Antibody binding to the alpha-amylase inhibitor Paim-2

The antibody Fv studied here covered a patch of strands and loops on Paim-2, an alpha-amylase inhibitor from Streptomyces. This surface mixed aromatic and aliphatic side chains with small hydroxyl groups and an arginine. All structures and binding changes below were computed, and none was measured.

Target sequence: SDASEPAPACVVMYESWRYTTAANNCADTVSVSVAYQDGATGPCATLPPGAVTTVGEGYLGEHGHPDHLALCPSS

Starting design: VH: QVQLVQSGAEVKKPGASVKVSCKASGYNFIFYTMNWVRQAPGQGLEWMGDIELLNGATQYDKKFQGRVTMTRDTSISTAYMELSRLRSDDTAVYYCARVPGTDPENLGFDVWGQGTTVTVSS VL: DIQMTQSPSFLSASVGDRVTITCRASQGIDSKLAWYQQKPEKAPKRLIYAATKLQSGVPSRFSGSGSGTEFTLTISSLQPEDFATYYCQQLSSYSLTFGQGTKLEIK

Backbone model:
């Protein structure tokens, strides 16, 4: 299938009630989207090395808990 | 050990601004949200908004939208709430309070600051 | 926005009484509710989270029940130190709202 590859372990997901945040601890720029436990996916976000940014709603949002971060190809 | 310590009492005139600080200790500051709640004399608790300390994102109650700004300085584990264009009905005790962000069942404000009295009078 | 309505707003009771305070949400909030106690000139103190779970260090005479839209805080045997104002709070929506409070006074 076209299932997205999981993000490298150096991209860390932080779950919270309002926001899901990704931290790119990798040496390279990484593009990721959040995959939620209900099967939904968030928009693709491009993270330069060292970036810490919101990548989607947290578990108060309509999709509940995030499951993991997945690579998303650039358009 | 876990503690939120707020800045001291303020007396302001109508039209001025106030900025209240809230310094955290005893825990990893950035993994919580910091919430601001006020209480006018003899009145109940009123949620004003919060800030996600990891990424700086804010959510404000519509009553305060346009007058409130919440910020943080992660290097000194301090959150700030600034309220502008003060009027007499902004006289209240202002509290900071944290939400444990990583436990979906442990919601609510488990640690509160001591409160900061802001008096707005002519 | 989710409105929280507490009843009663004022309650007079004696030491040893069983006291019940209720809180109603304008729409379902699952178990995303907390209860707070506030004594005069003090910050509130969380008693209950997730509607039913007792905060560490809170006496077992306090209990919470309910889910959805109807919630209850119970004090099984009222003590002198329990005279305070009690608030419920919903944490289901992005605007976190409190009930208007219940002032519990000595009879």
């Amino acid at each position: 299938s076209d299932a997205s590859e999981p993000a490298p372990a150096c991209v860390v997901m932080y779950e919270s009630w309002r926001y899901t945040t990704a931290a790119n601890n990798c040496a390279d720029t990484v593009s990721v989207s959040v995959a939620y436990q209900d099967g939904a996916t968030g928009p693709c976000a491009t993270l330069p090395p060292g970036a810490v940014t919101t990548v989607g709603e947290g578990y108060l949002g309509e999709h509940g808990h995030p499951d993991h971060l997945a690579l998303c190809p650039s358009s | 050990q876990v503690q939120l310590v707020q800045s001291g009492a303020e007396v302001k005139k109508p039209g001025a601004s106030v900025k209240v600080s809230c310094k955290a200790s005893g825990y990893n500051f950035i993994f919580y949200t910091m919430n601001w709640v006020r209480q006018a004399p003899g009145q109940g608790l009123e949620w004003m908004g919060d800030i996600e300390l990891l990424n700086g994102a804010t959510q404000y109650d519509k009553k305060f939208q346009g007058r409130v700004t919440m910020t943080r300085d992660t290097s000194i584990s301090t959150a700030y709430m600034e309220l502008s264009r003060l009027r007499s009905d902004d006289t209240a005790v202002y509290y900071c309070a944290r939400v444990p962000g990583t436990d979906p069942e442990n919601l609510g404000f488990d640690v509160w600051g001591q409160g900061t009295t802001v008096t707005v009078s002519s | 926005d989710i409105q929280m309505t507490q009843s009663p707003s004022f309650l007079s009771a004696s030491v040893g009484d069983r006291v019940t305070i209720t809180c109603r949400a304008s729409q379902g909030i699952d178990s995303k509710l907390a209860w707070y106690q506030q004594k005069p000139e003090k910050a509130p103190k969380r008693l209950i989270y997730a509607a039913t779970k007792l905060q560490s260090g809170v006496p077992s005479r306090f209990s919470g029940s309910g889910s959805g839209t109807e919630f209850t805080l119970t004090i099984s045997s009222l003590q002198p130190e329990d005279f305070a104002t009690y608030y419920c709070q919903q944490l289901s929506s992005y605007s976190l709202t409190f009930g208007q409070g219940t002032k519990l006074e000595i009879k």

Numbering runs sequentially along each chain, not by an antibody scheme. At the start, target Trp17 lay against heavy-chain Thr33, Val99 and Leu107 and light-chain Leu96, while target Arg18 paired with heavy-chain Asp50. CDR-H2 covered the target's strand residues Tyr14, Tyr19, Thr21, Val52 and Thr54, and CDR-H3 and CDR-L1 reached its loop residues Tyr59, Leu60 and His65. Each trial altered the working design, meaning the best one so far.

Trial 1. Think of heavy-chain T33R/A57W as a predicted downgrade to binding. Thr33 had packed against target Trp17 and hydrogen-bonded to it, while Ala57 had rested on target Tyr19. The variant could not be placed reliably, so crowding by the larger side chains was only a possible cause. The starting design stayed.

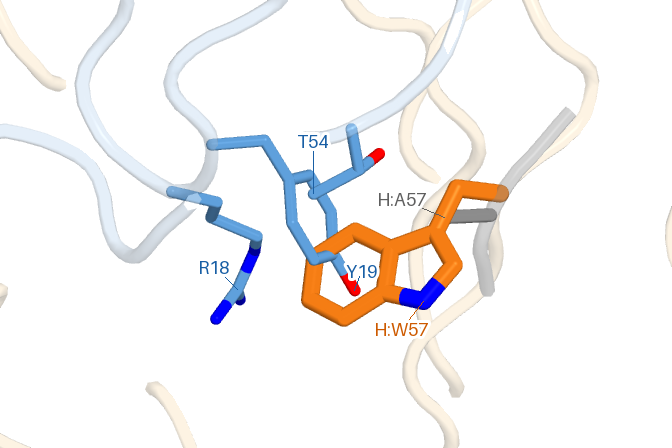
Heavy-chain A57W is laid onto the earlier design's pose, with the old side chain gray, the new one orange, and target Arg18, Tyr19 and Thr54 blue. Only one of the repeated predictions is pictured each time, with dashes for its possible hydrogen bonds; a bond that most other predictions lack is treated as absent in the text.

Trial 2. The modeled complex suggested that heavy-chain T102M/P104N left binding about level with the working design. In CDR-H3, Met102 only grazed target Glu15 and Tyr59, as threonine had. Asn104 kept proline's packing against target Tyr59 and His65 and added a hydrogen bond to His65, without evident benefit. Neither swap was kept.

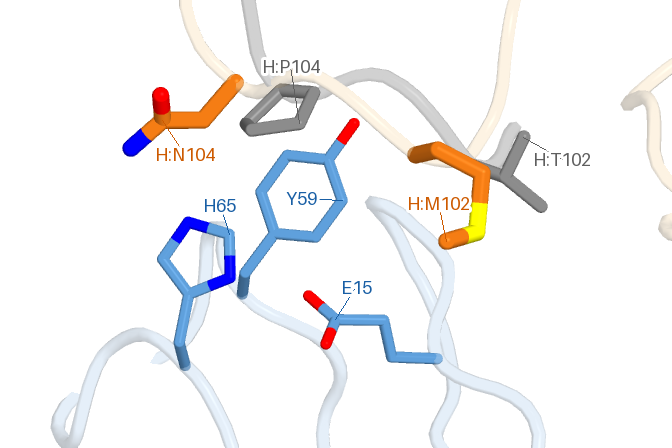
Heavy-chain T102M/P104N is shown with target Glu15, Tyr59 and His65.

Trial 3. Under heavy-chain A57E/V99I, predicted affinity went up. Glu57 preserved alanine's contact with target Tyr19 and reached target Thr54 with a hydrogen bond. Ile99 lay against target Trp17 as valine had, while heavy-chain Asp103 lost its backbone hydrogen bond to target Tyr59. The new polar contact or isoleucine's extra nonpolar bulk may have helped. Both swaps entered the working design.

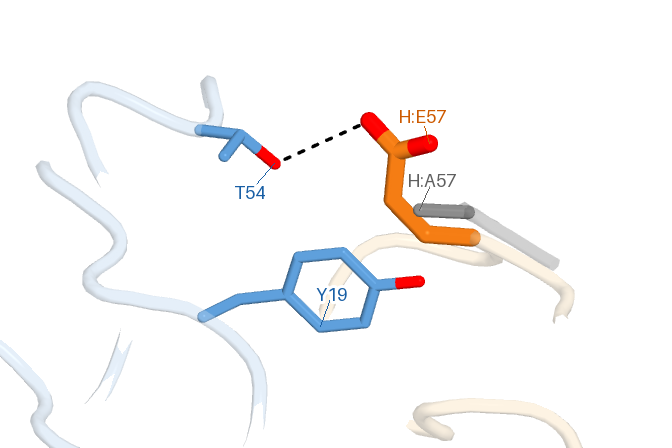
Heavy-chain A57E is shown with target Tyr19 and Thr54.

Trial 4. Think of heavy-chain N55H/E57N as a large downgrade to predicted binding. In CDR-H2, Asn55 had hydrogen-bonded to target Thr21 and Thr54, and Glu57 had engaged target Tyr19 and Thr54. No dependable complex emerged, but a ring at 55 and a shorter side chain at 57 may have fitted those hydroxyls poorly. The pair was dropped.

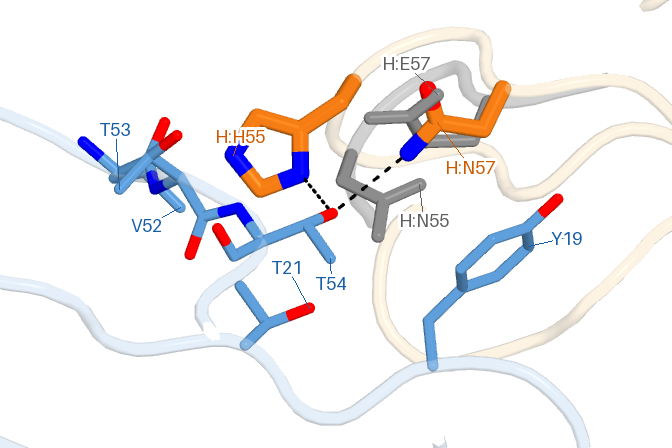
Heavy-chain N55H/E57N appears beside target Tyr19, Thr21, Val52 and Thr54.

Trial 5. Modeling suggested that heavy-chain N55D with light-chain L91T loosened binding greatly. Leu91 had only brushed target Leu60, and the new contacts were uncertain. Aspartate matches asparagine in size but is charged and lacks its hydrogen-bond donor, which could have mattered beside target Thr21 and Thr54. Both swaps were discarded.

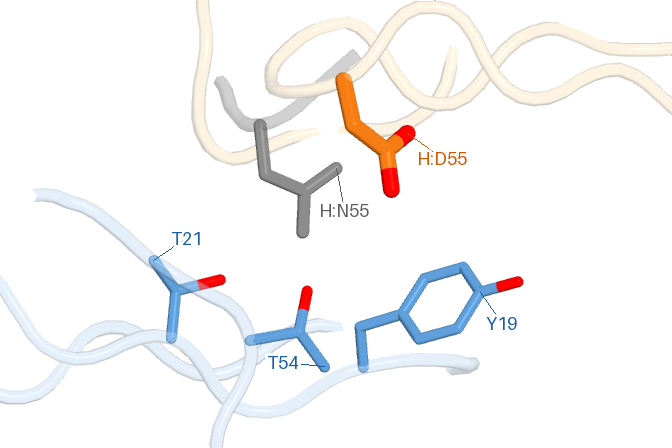
Heavy-chain N55D appears beside target Tyr19, Thr21 and Thr54.

Trial 6. Under heavy-chain T33V/N55W, computed affinity fell sharply, and the working design stood. The variant had no trustworthy placement. Valine lacks the hydroxyl with which Thr33 probably bonded to target Trp17, and tryptophan was perhaps too bulky for Asn55's site beside the target threonines.

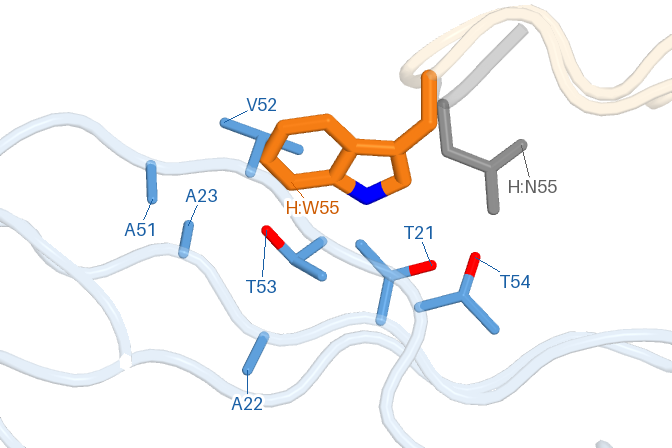
Heavy-chain N55W is laid onto the earlier design's pose near target Thr21, Val52 and Thr54.

Trial 7. Think of heavy-chain E52W/D103V as roughly neutral for predicted binding. Glu52 had hydrogen-bonded to target Ser16 and leaned on target Tyr19. Trp52 packed against both and bonded to target Thr21, but heavy-chain Asn55 lost its own bond to that threonine, so gains and losses may have canceled. Position 103 scarcely met target Tyr59 before or after. Neither swap advanced.

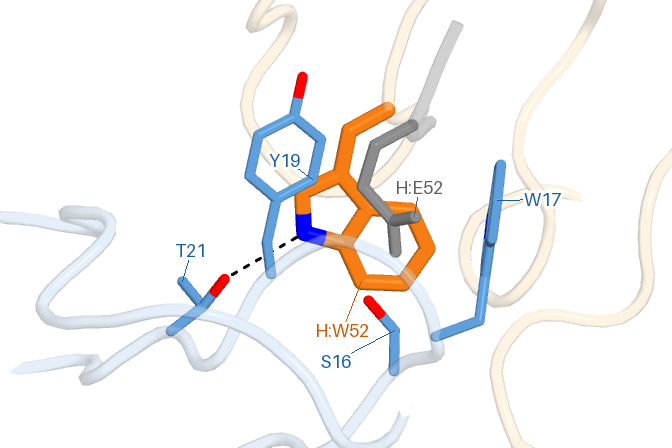
Heavy-chain E52W is shown among target Ser16, Trp17, Tyr19 and Thr21.

Trial 8. The modeled complex suggested that heavy-chain F31L/P104M left binding essentially unchanged. In CDR-H1, Leu31 took over phenylalanine's contact with target Tyr14. Met104 kept proline's packing against target Tyr59, added a backbone hydrogen bond to it and reached target His65, while light-chain Lys32 settled against target Leu60. The added contacts did not explain the flat result, and the pair was set aside.

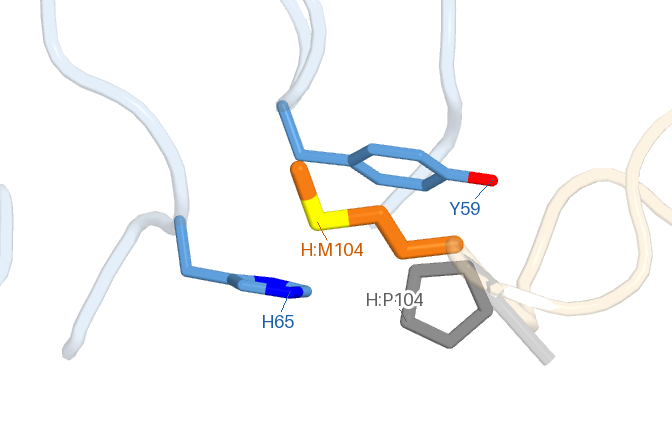
Heavy-chain P104M is shown with target Tyr59 and His65.

Trial 9. Under heavy-chain F31L/L54I, predicted affinity held about steady. Leu31 again met target Tyr14, and Ile54 covered target Tyr14, Thr21 and Val52 just as leucine had. This strand surface seemed to accept more than one hydrophobic shape. The working design was unchanged.

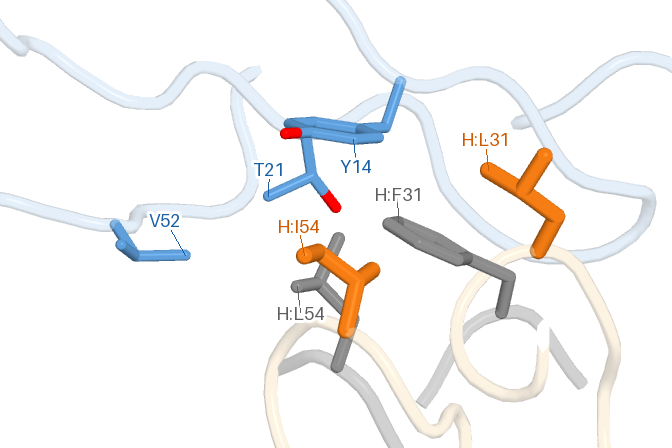
Heavy-chain F31L/L54I appears with target Tyr14, Thr21 and Val52.

Trial 10. Think of heavy-chain T33D/E52D as a severe predicted downgrade. No reliable structure showed the new contacts. Asp33 would have put charge beside target Trp17, and Asp52 may have been too short to reach target Ser16 and Tyr19 as glutamate had. Both swaps were dropped.

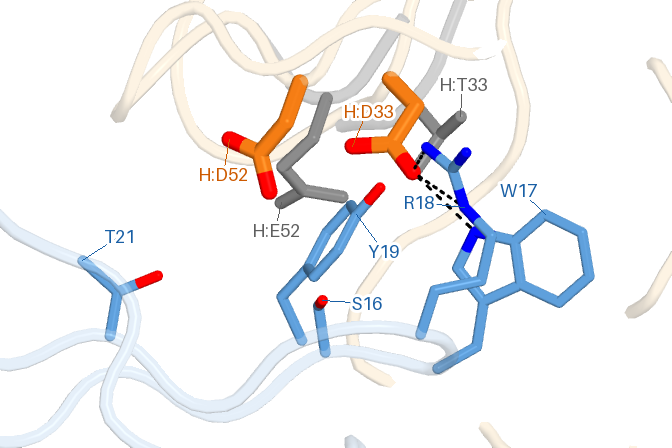
Heavy-chain T33D/E52D is shown near target Ser16, Trp17, Arg18 and Tyr19.

Trial 11. Modeling suggested that heavy-chain E52L with light-chain S92T loosened binding, so neither was kept. Ser92 had only skimmed target Leu60, and the variant's placement was uncertain. Leucine's side chain could offer neither glutamate's hydrogen bond to target Ser16 nor tryptophan's alternative to target Thr21, a possible reason for the loss.

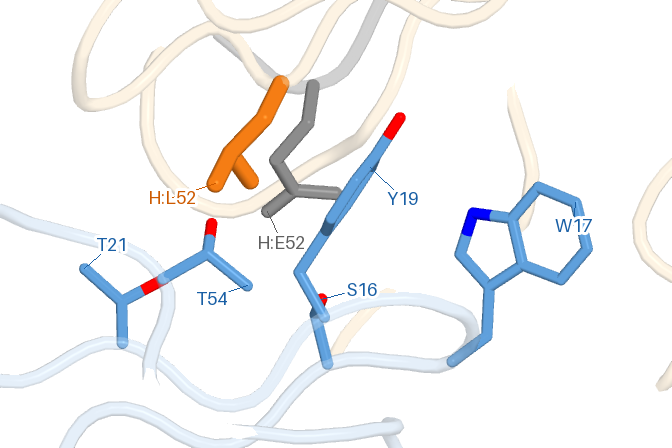
Heavy-chain E52L is shown near target Ser16, Tyr19 and Thr21.

Trial 12. Under heavy-chain E52D/L54N, computed affinity dropped steeply, and the pair was rejected. Besides shortening the side chain facing target Ser16, it put a polar amide where Leu54 had covered target Tyr14, Thr21 and Val52. Lost hydrophobic packing was a plausible contributor, though no credible complex was available to show it.

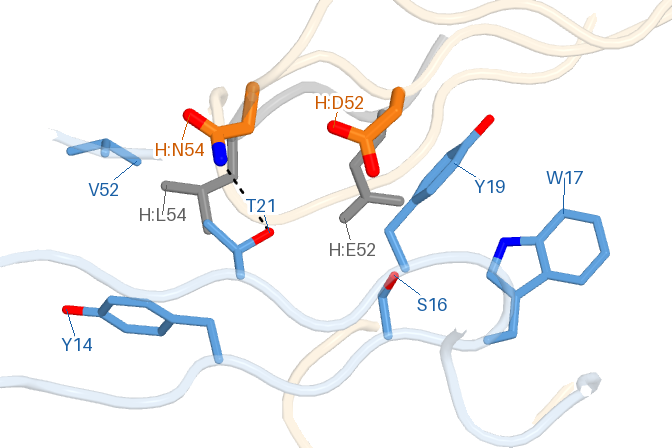
Heavy-chain E52D/L54N appears with target Tyr14, Ser16, Tyr19, Thr21 and Val52.

Trial 13. Think of heavy-chain D50S with light-chain S92L as a major downgrade to expected binding. Asp50 had formed a salt bridge with target Arg18, which neutral serine cannot do, whereas Ser92 had hardly touched target Leu60. The missing charge seemed the likelier cause, but the new geometry was unresolved and leucine's bulk could also have hurt. Neither swap was retained.

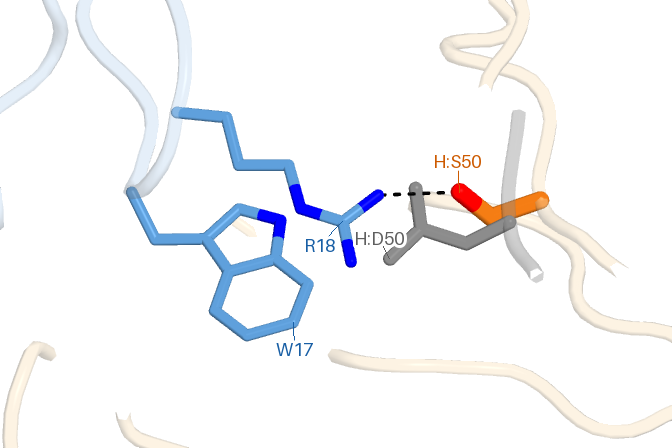
Heavy-chain D50S appears beside target Trp17 and Arg18.

Trial 14. The modeled complex suggested that heavy-chain P104L with light-chain K32L tightened binding greatly. Leu32 packed against target Leu60, a nonpolar match where lysine had made only glancing contact. Leu104 stayed against target Tyr59 and added a backbone hydrogen bond to it. Elsewhere, the backbone of heavy-chain Gly101 gained hydrogen bonds to target Ser16 and Trp17, and heavy-chain Gln59 bonded to target Tyr19, although heavy-chain Asp50 lost its packing against target Arg18. Better seating of CDR-H3 may therefore have contributed. Both swaps joined the working design.

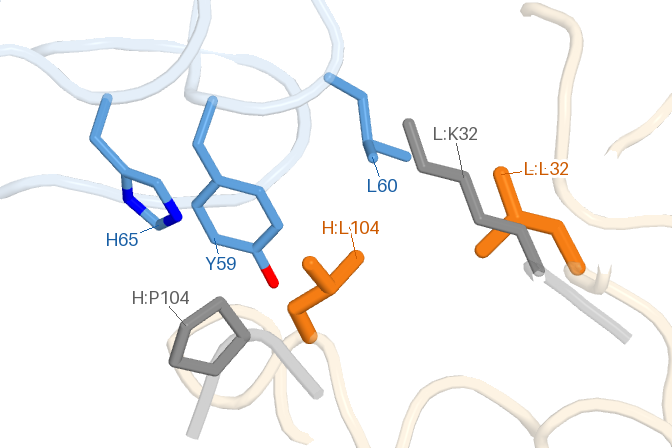
Heavy-chain P104L and light-chain K32L are shown with target Tyr59, Leu60 and His65.

Trial 15. Under heavy-chain T33D with light-chain Y94D, predicted affinity went down. Asp33 retained threonine's packing and hydrogen bond with target Trp17. Asp94 kept the backbone hydrogen bond to target Arg18 and added a salt bridge. Heavy-chain Asp50 regained its packing against that arginine, while heavy-chain Gln59 lost its bond to target Tyr19. The contacts alone did not explain the decline, which may have reflected the cost of stripping water from new charges. The pair was discarded.

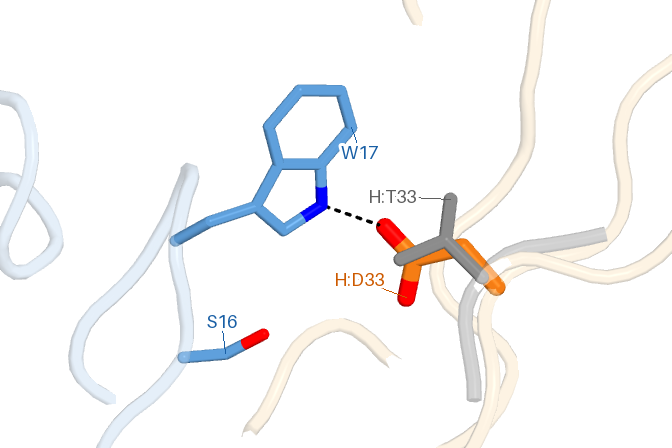
Heavy-chain T33D is shown beside target Ser16 and Trp17.

Trial 16. Think of heavy-chain L104P with light-chain Y94Q as a predicted upgrade. In CDR-L3, Gln94 kept tyrosine's backbone hydrogen bond to target Arg18 and bonded to it further without adding charge. The restored Pro104 still lay against target Tyr59 but gave up the backbone bond, and heavy-chain Glu52 lost its bond to target Ser16. The result hinted that Leu104 had not been essential to the gain in trial 14. Both swaps were carried forward.

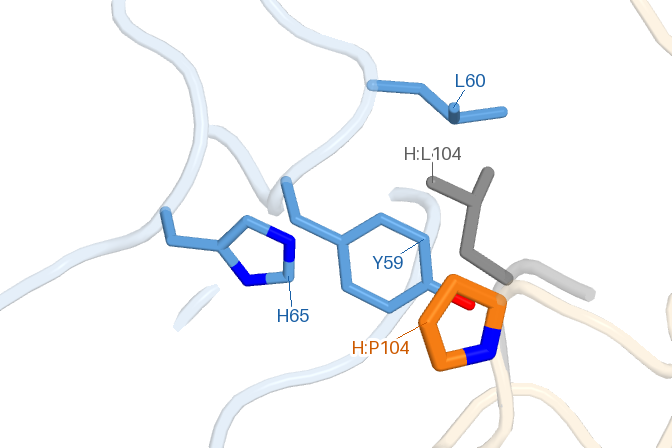
Heavy-chain L104P appears with target Tyr59, Leu60 and His65.

The best design overall came from trial 16. It carried heavy-chain A57E/V99I and light-chain K32L/Y94Q, had a confidently modeled interface, and was predicted to bind far better than the start.

Final design: VH: QVQLVQSGAEVKKPGASVKVSCKASGYNFIFYTMNWVRQAPGQGLEWMGDIELLNGETQYDKKFQGRVTMTRDTSISTAYMELSRLRSDDTAVYYCARIPGTDPENLGFDVWGQGTTVTVSS VL: DIQMTQSPSFLSASVGDRVTITCRASQGIDSLLAWYQQKPEKAPKRLIYAATKLQSGVPSRFSGSGSGTEFTLTISSLQPEDFATYYCQQLSSQSLTFGQGTKLEIK

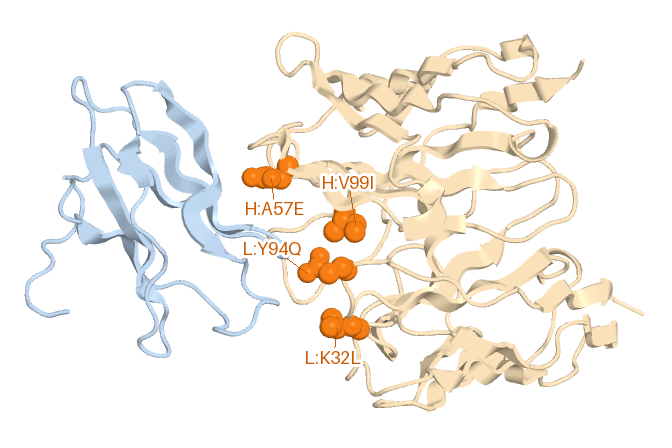
The whole final complex is shown with the target pale blue, the binder pale orange and the side chains that differ from the start as orange spheres.

For this target, the predictions favored surrounding its Trp17 with heavy-chain Thr33, Ile99 and Leu107 and light-chain Leu96, supported by backbone bonding from heavy-chain Gly101. Target Arg18 was best served by an acid at heavy-chain 50 and a neutral amide at light-chain 94, and target Leu60 by leucine at light-chain 32. Along the strands, the favored heavy-chain residues were hydrophobic at 31 and 54, with Asn55 and Glu57 bonding to the target threonines. Heavy-chain 102 to 104 tolerated variety.

The predictions disfavored variants that replaced heavy-chain Thr33, Asp50 or Asn55, or that put aspartate or leucine at heavy-chain 52 or asparagine at heavy-chain 54. Because swaps came in pairs, these single-position preferences remained inferences. Overall, the predictions favored nonpolar cover for the target's hydrophobic side chains and well-fitted polar partners for its arginine and threonines, while extra contacts alone did not ensure a gain.